The starting design was a 67-residue minibinder that laid two helices against peptide deformylase from candidate phyla bacteria.

Target sequence: MALSVLKYPASGLRKKAAPVEKIGEEIFNLVEAMIETMLTEDGLGLAANQVGKDSRIFVLNTTPREEQPQSMAFINPVVLHQEGEVKGEEGCLSFPELYLDIARPEKVRIYAKDLYNEGFILDVAGILARAVMHEMDHLNGILFIDHAADTDRENLQKYLAGLAKEVEVREER

Starting binder sequence: QSSDERQFEQQLDAVENQFQVFASAIRRYLESIEDGDDDVEEDGKQVRQTLVDFVVAIVALIQFLAQ

A model of the two together, with the target as the first chain:
């Protein structure tokens, strides 16, 4: 069953995720729901923070160009190595219709556990490296707007002012 | 603040997180032994797996500090 994606400035987006201490049925069900949510929303990745869970988990669609996407779950991920820097456009499911140019490492090596608590190492580059670093930030309560370049400042400020007004209206009913 | 300070904090956090998971696995294993639980073998496997995860995080921190 798909989950509801939190939108900025929901407070859950700023929480630091806790490590998963045991991978049981609850974690399996959460990962399945996160993958369904990511794919339904056409996202390249999704962190548990974005669905109101504080578990240290993110999921990725590692084959976004294919009709049958291959999804991967990363439990308790650790960045082992990063190198290079590439500026590129990013979006986020928690910021509908906002796109910013963000600098990220060109290559990333990541260690994580799968759903069977087996460790794996993945070397990614380009858009997948960008996605990995984006999702790692979510687990630490860091949002891509925190990295916005000066050239995006006016667009970002306008977007955020719009969100603040919408929140105020909803709270007043 | 600086890129190096953020990376150091992230690497240190990883070590702390993996230790928390490892310590939790040890407690579950000891409880399963004390209770005579059917889960003793699986809990013991989890201790070994989480120990590896903890060591991986430590090595990553050491490699960062050696740069």
């Amino acid at each position: 069953m798909a989950l509801s994606v939190l939108k900025y400035p929901a407070s859950g987006l700023r929480k630091k995720a806790a490590p998963v201490e045991k991978i049981g049925e609850e974690i399996f069900n959460l990962v399945e729901a996160m993958i369904e949510t990511m794919l339904t929303e056409d996202g390249l990745g999704l962190a548990a923070n974005q669905v109101g869970k504080d578990s240290r988990i993110f999921v990725l669609n590692t084959t976004p160009r294919e009709e049958q996407p291959q999804s991967m779950a990363f439990i308790n991920p650790v960045v082992l190595h990063q190198e290079g820097e590439v500026k590129g456009e990013e979006g986020c499911l928690s910021f509908p219709e906002l796109y910013l140019d963000i600098a990220r490492p060109e290559k990333v090596r990541i260690y994580a556990k799968d759903l069977y608590n087996e460790g794996f190492i993945l070397d990614v580059a380009g858009i997948l490296a960008r996605a990995v670093m984006h999702e790692m930030d979510h687990l630490n309560g860091i949002l891509f707007i925190d990295h916005a370049a000066d050239t995006d400042r006016e667009n970002l400020q306008k977007y955020l002012a719009g969100l603040a007004k919408e929140v105020e209206v909803r709270e007043e009913r | 603040q600086s890129s190096d300070e953020r990376q150091f904090e992230q690497q240190l956090d990883a070590v702390e997180n993996q230790f928390q998971v490892f310590a939790s696995a040890i407690r579950r294993y000891l409880e399963s032994i004390e209770d005579g639980d059917d889960d003793v073998e699986e809990d013991g496997k989890q201790v070994r797996q989480t120990l590896v995860d903890f060591v991986v995080a430590i090595v990553a921190l050491i490699q960062f500090l050696a740069q």

All structures and outcomes described here were predicted computationally, not measured, and real binding may differ.

Along binder helix 1, Q7, Q11, A14 and Q18 met the target segment from N76 to Q82, and D13 formed a salt bridge with target K16. Binder N17, Q20, V21, S24 and R28 followed the target loop carrying P19, E21 and K22. On helix 2, Q46 and Q49 hydrogen-bonded to target N117, D53 engaged target Y111 and K113, and V56 and A60 rested on target Y111 and L80, respectively. Each variant was made from the best design so far, called the template.

## Variant 1

Q11W and V21Q together greatly decreased predicted affinity. Binder Q11 had hydrogen-bonded to the backbone of target V79, and V21 had packed against target P19 and E21. The variant sat differently, with W11 against target P19 and R56 and Q21 lacking a stable partner. Losing either original contact could have displaced the helix.

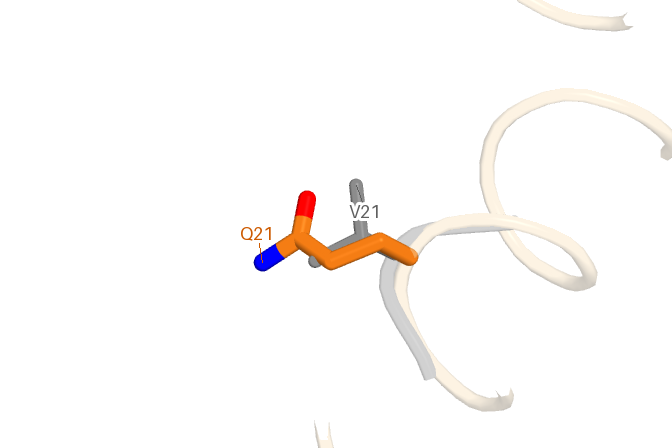
V21Q, with the old binder laid onto the new pose; old side chains are gray, new ones orange and target residues blue, though none is near enough to appear here. These views use one predicted model apiece and draw its polar contacts as dashes; a bond that most other predictions lack is treated as absent in the text.

## Variant 2

The combination of Q20W, V21K and R28H scored far below the template. The replaced residues had all contacted target E21, and Q20 and V21 also covered target P19. No reliable binding mode emerged. Lysine might seem a natural partner for the glutamate, but compact nonpolar packing at binder position 21 may matter more.

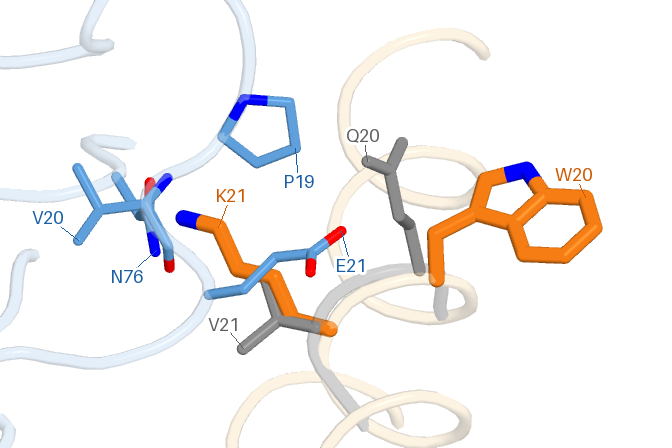
V21K and Q20W near target P19, V20, E21 and N76, with the variant laid onto the earlier pose.

## Variant 3

With Q49S and Q63R, predicted affinity increased, and this variant became the template. Binder Q49 had hydrogen-bonded to target N117 and E118, whereas the shorter serine bonded to target K113. Binder R28 also ceased to lie near the like charge of target K22. Position 63 made no lasting contact in either form, so the serine is the likelier contributor, although it was not tested alone.

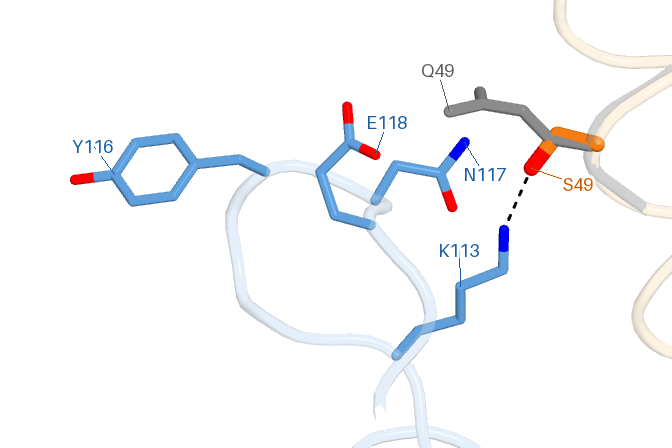
Q49S with target K113, Y116, N117 and E118.

## Variant 4

R28E with A60E was predicted to be very harmful. Binder position 28 lost its hydrogen bond to the backbone of target E21, and Q7 left target Q82. E60 still lay against target L80, where a carboxylate beside a nonpolar side chain probably carried a desolvation cost.

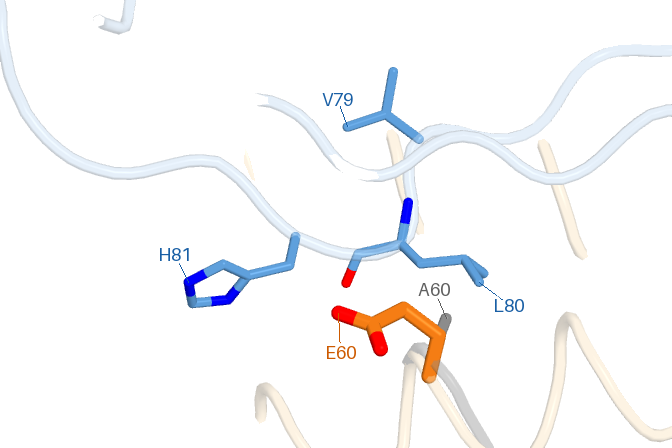
A60E with target V79, L80 and H81.

## Variant 5

R28Q and S49A left predicted affinity essentially unchanged, and the template was kept. The hydrogen bonds to the target E21 backbone and to target K113 both disappeared, with A49 only grazing target K113 and N117. Neither bond therefore seemed essential, which cautions against attributing the gain in variant 3 to the serine hydroxyl.

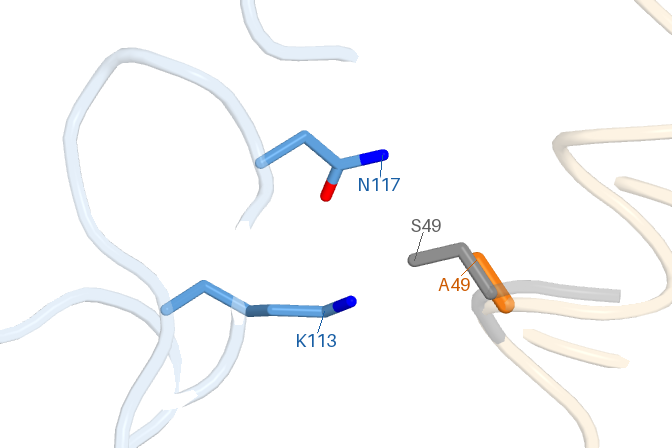
S49A with target K113 and N117.

## Variant 6

The variant carrying Q46M and A60Q came out far behind in the prediction and could not be placed with confidence. Methionine cannot reproduce the hydrogen bond from binder Q46 to target N117. Glutamine, like the earlier glutamate, may also have been too long and polar where alanine had met target L80.

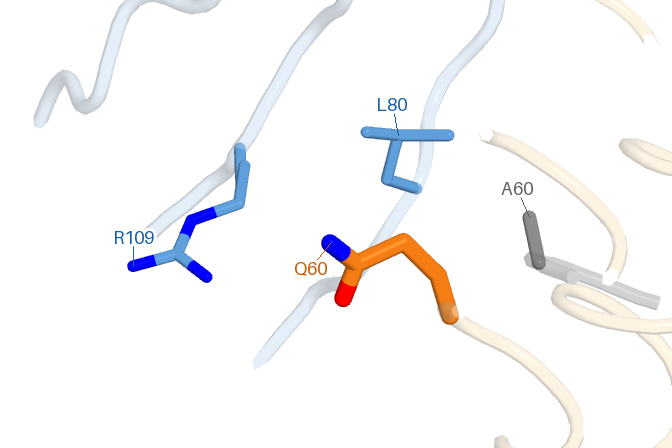
A60Q with target L80 and R109.

## Variant 7

Predicted affinity was much lower with Q7Y, Q20V and D53Y. In the template, binder D53 hydrogen-bonded to target Y111 and formed a salt bridge with target K113, Q20 bonded to target E21, and Q7 touched target Q82. The substitutions removed a complementary charge and added bulk, but the pose was too uncertain to show which mattered.

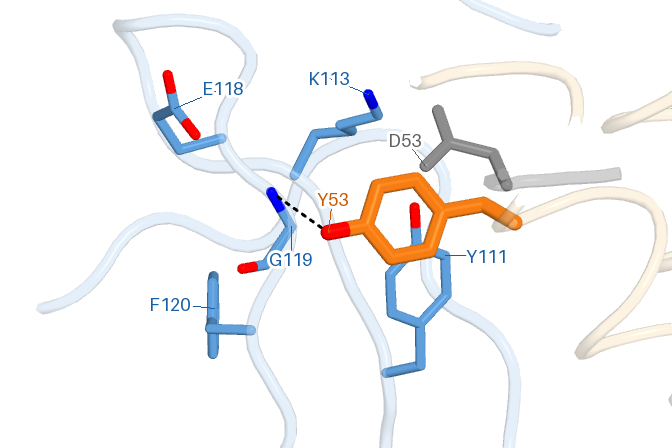
D53Y with target Y111, K113, E118, G119 and F120.

## Variant 8

Q20R and V21H scored far below the template, again without a dependable pose. Both original residues had fitted against target P19 and E21. As in variant 2, larger side chains with added positive charge fared poorly here, suggesting that shape outweighed attraction to the glutamate.

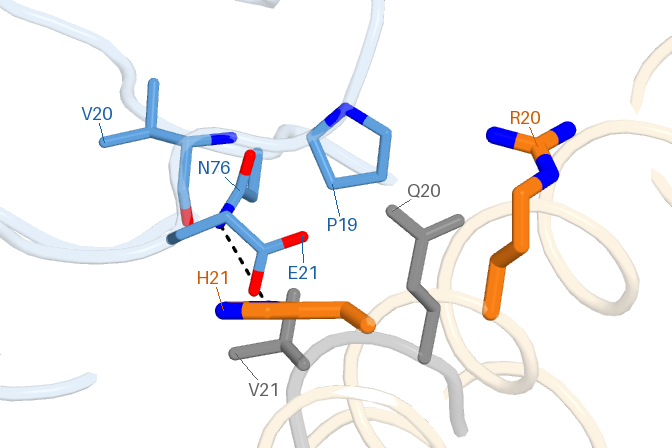
V21H and Q20R with target P19, V20, E21 and N76.

## Variant 9

Q20L and V56A caused a large decrease in predicted affinity. Leucine kept neither the glutamine's hydrogen bond to target E21 nor its packing against target P19, and binder R28 also released E21. A56 still reached target Y111, with less nonpolar surface to offer. New contacts from binder R6 to target I142 and binder A57 to target V78 apparently did not compensate.

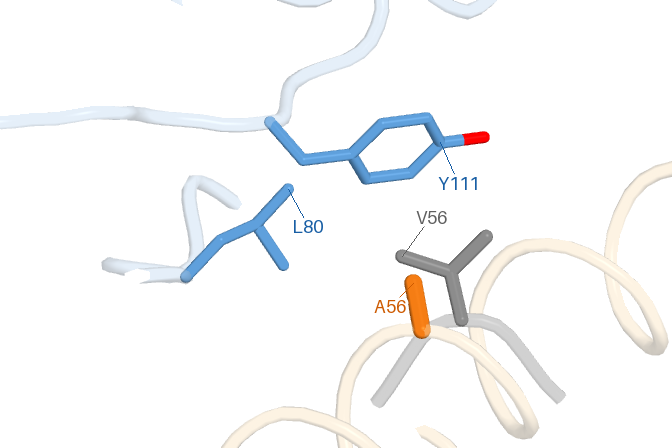
V56A with target L80 and Y111.

## Variant 10

Together, Q11Y, A14N and Q18F were predicted to be strongly harmful. The two glutamines had hydrogen-bonded to the target backbone at V79 and N76, and neither aromatic replacement did so, although F18 lay against target N76 and V78. N14 only brushed target V78, where alanine had packed, and binder Q7 and R28 lost contacts too. This stretch seemed to favor backbone-binding amides flanking a small residue.

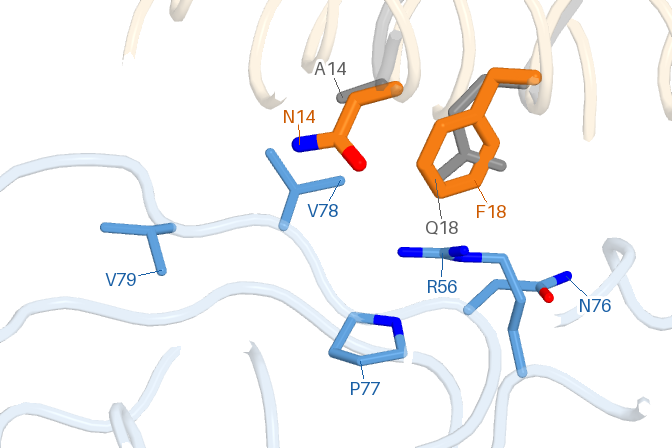
Q18F and A14N with target R56, N76, P77, V78 and V79.

## Variant 11

The variant with R6Y, D13T and S24A came out ahead in the prediction and became the template. Binder R6 had scarcely reached target H147, whereas tyrosine packed against target D137, I142 and H147 and hydrogen-bonded to D137. A ring tipped with a hydroxyl plausibly suits this mixed polar and nonpolar patch.

T13 replaced the salt bridge to target K16 with a hydrogen bond and packing, while A24 stayed against target E21 without serine's hydrogen bond. Binder N17 gained contact with target R56, and binder R28 lost its backbone bond. The tyrosine made the most conspicuous change, but its contribution was not isolated.

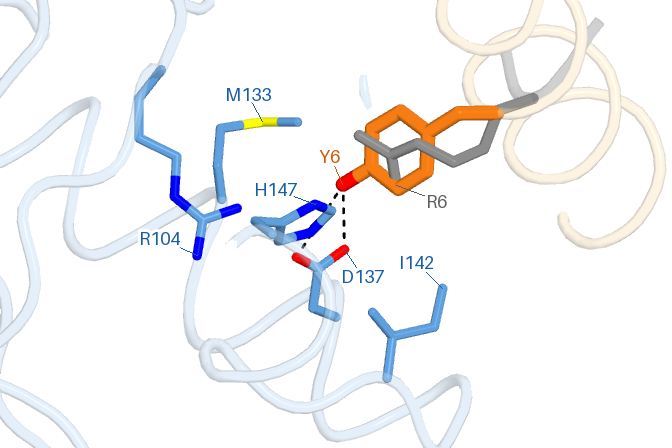
R6Y with target R104, M133, D137, I142 and H147.

## Variant 12

S3K, Q7R and Q18M were predicted to be harmless but brought no advantage, so they were not retained. K3 formed a salt bridge with target E85, and R7 added a hydrogen bond to target Q82. M18 packed against target N76 but gave up the backbone bond there and the contact with target V78. These changes may have cancelled, or each may have mattered little.

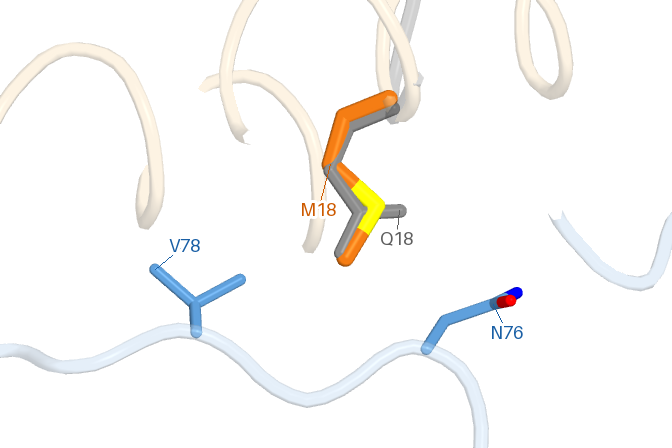
Q18M with target N76 and V78.

## Variant 13

Predicted affinity decreased sharply with Y6M, D53S and A57V. M6 kept only a glancing contact with target H147, and S53 preserved the hydrogen bond to target Y111 but not the salt bridge to target K113. Binder T13 and N17 also lost contacts. Added packing by V57 on target V78 and V56 on target L80 seemed a poor exchange for the tyrosine and aspartate interactions.

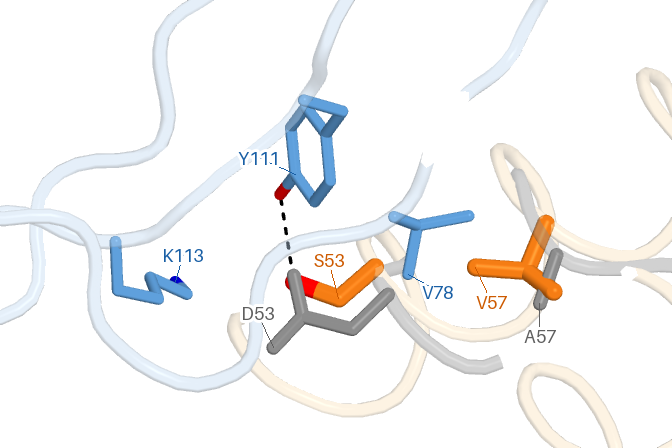
D53S and A57V with target V78, Y111 and K113.

## Variant 14

N17V with Q46D scored below the template. D46 maintained the hydrogen bond to target N117, and V17 added target N76 to its contacts with P19 and R56. Farther along the helix, however, V21 left target P19 and E21, Q20 lost its bond to E21, and R28 regained its backbone bond while approaching positively charged target K22. A local gain in packing may thus have disturbed the neighboring fit.

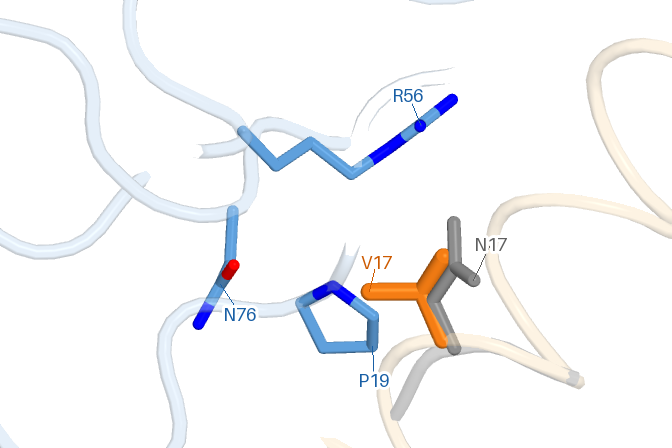
N17V with target P19, R56 and N76.

## Variant 15

D53Y and A60V gave much lower predicted affinity. Y53 lay against target L80 and Y111 without the aspartate's salt bridge or hydrogen bond, and V60 hardly touched L80. On the other helix, binder Q7, Q11 and A14 lost their contacts, suggesting that extra bulk on helix 2 shifted the whole binder.

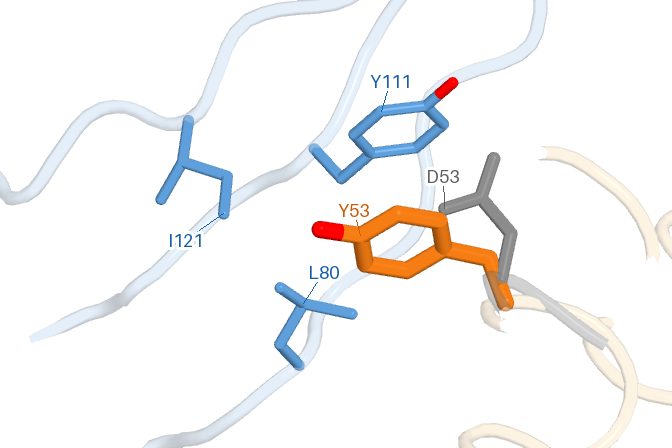
D53Y with target L80, Y111 and I121, with the old binder laid onto the new pose.

## Variant 16

With S2T, S3K and N17V, the design came out far behind in the prediction. Binder positions 2 and 3 had no consistent partner before or after. The pose changed, taking residue 17 from target P19 and R56 to the hydrophobic target residues L80, Y111 and I121. Asparagine may help specify the original orientation, although valine had stayed at the original site in variant 14.

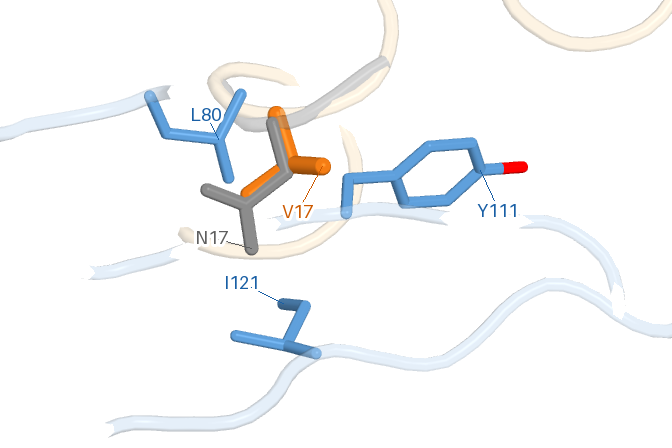
N17V with target L80, Y111 and I121, with the old binder laid onto the new pose.

## Variant 17

Q7R, Q18M and I62L scored about level with the template, which was kept. R7 still packed against target Q82, M18 again touched target N76 without a backbone bond, and position 62 made no stable target contact. With variant 12, this suggested that the Q18 hydrogen bond was dispensable, at least alongside Q7R.

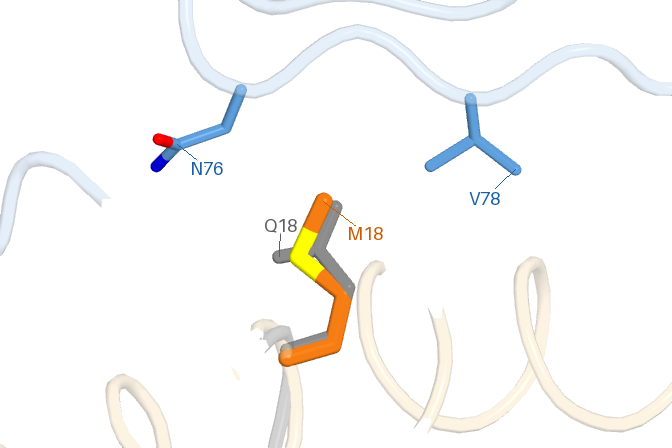
Q18M beside target N76 and V78.

## The final design

The best design was variant 11, which carried Q49S and Q63R together with R6Y, D13T and S24A. Its predicted affinity was higher than that of the starting design, and its interface was modelled with confidence.

Final binder sequence: QSSDEYQFEQQLTAVENQFQVFAAAIRRYLESIEDGDDDVEEDGKQVRSTLVDFVVAIVALIRFLAQ

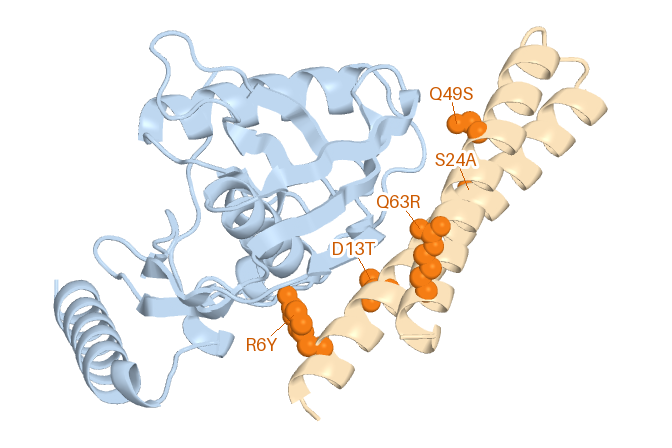
The final complex, with the target pale blue, the binder pale orange and side chains that differ from the start as orange spheres.

On helix 1, the predictions favored tyrosine at position 6 against target D137, I142 and H147, glutamine at 11 for the target V79 backbone, and a small residue at 14 against target V78. Along the target loop from K16 to E21, the favored binder combination was polar T13, N17 and Q20 with compact, nonpolar V21 and A24. On helix 2, they favored aspartate at 53 for target Y111 and K113, valine at 56 and alanine at 60 for target Y111 and L80, a hydrogen-bonding residue at 46 and a small one at 49. Binder positions 7, 18 and 28 tolerated some change.

The predictions disfavored aromatics at 11, valine at 17, replacement of Q20, V21 or D53, and larger side chains at 60. Because substitutions were always made in groups, these preferences for individual positions remain inferences.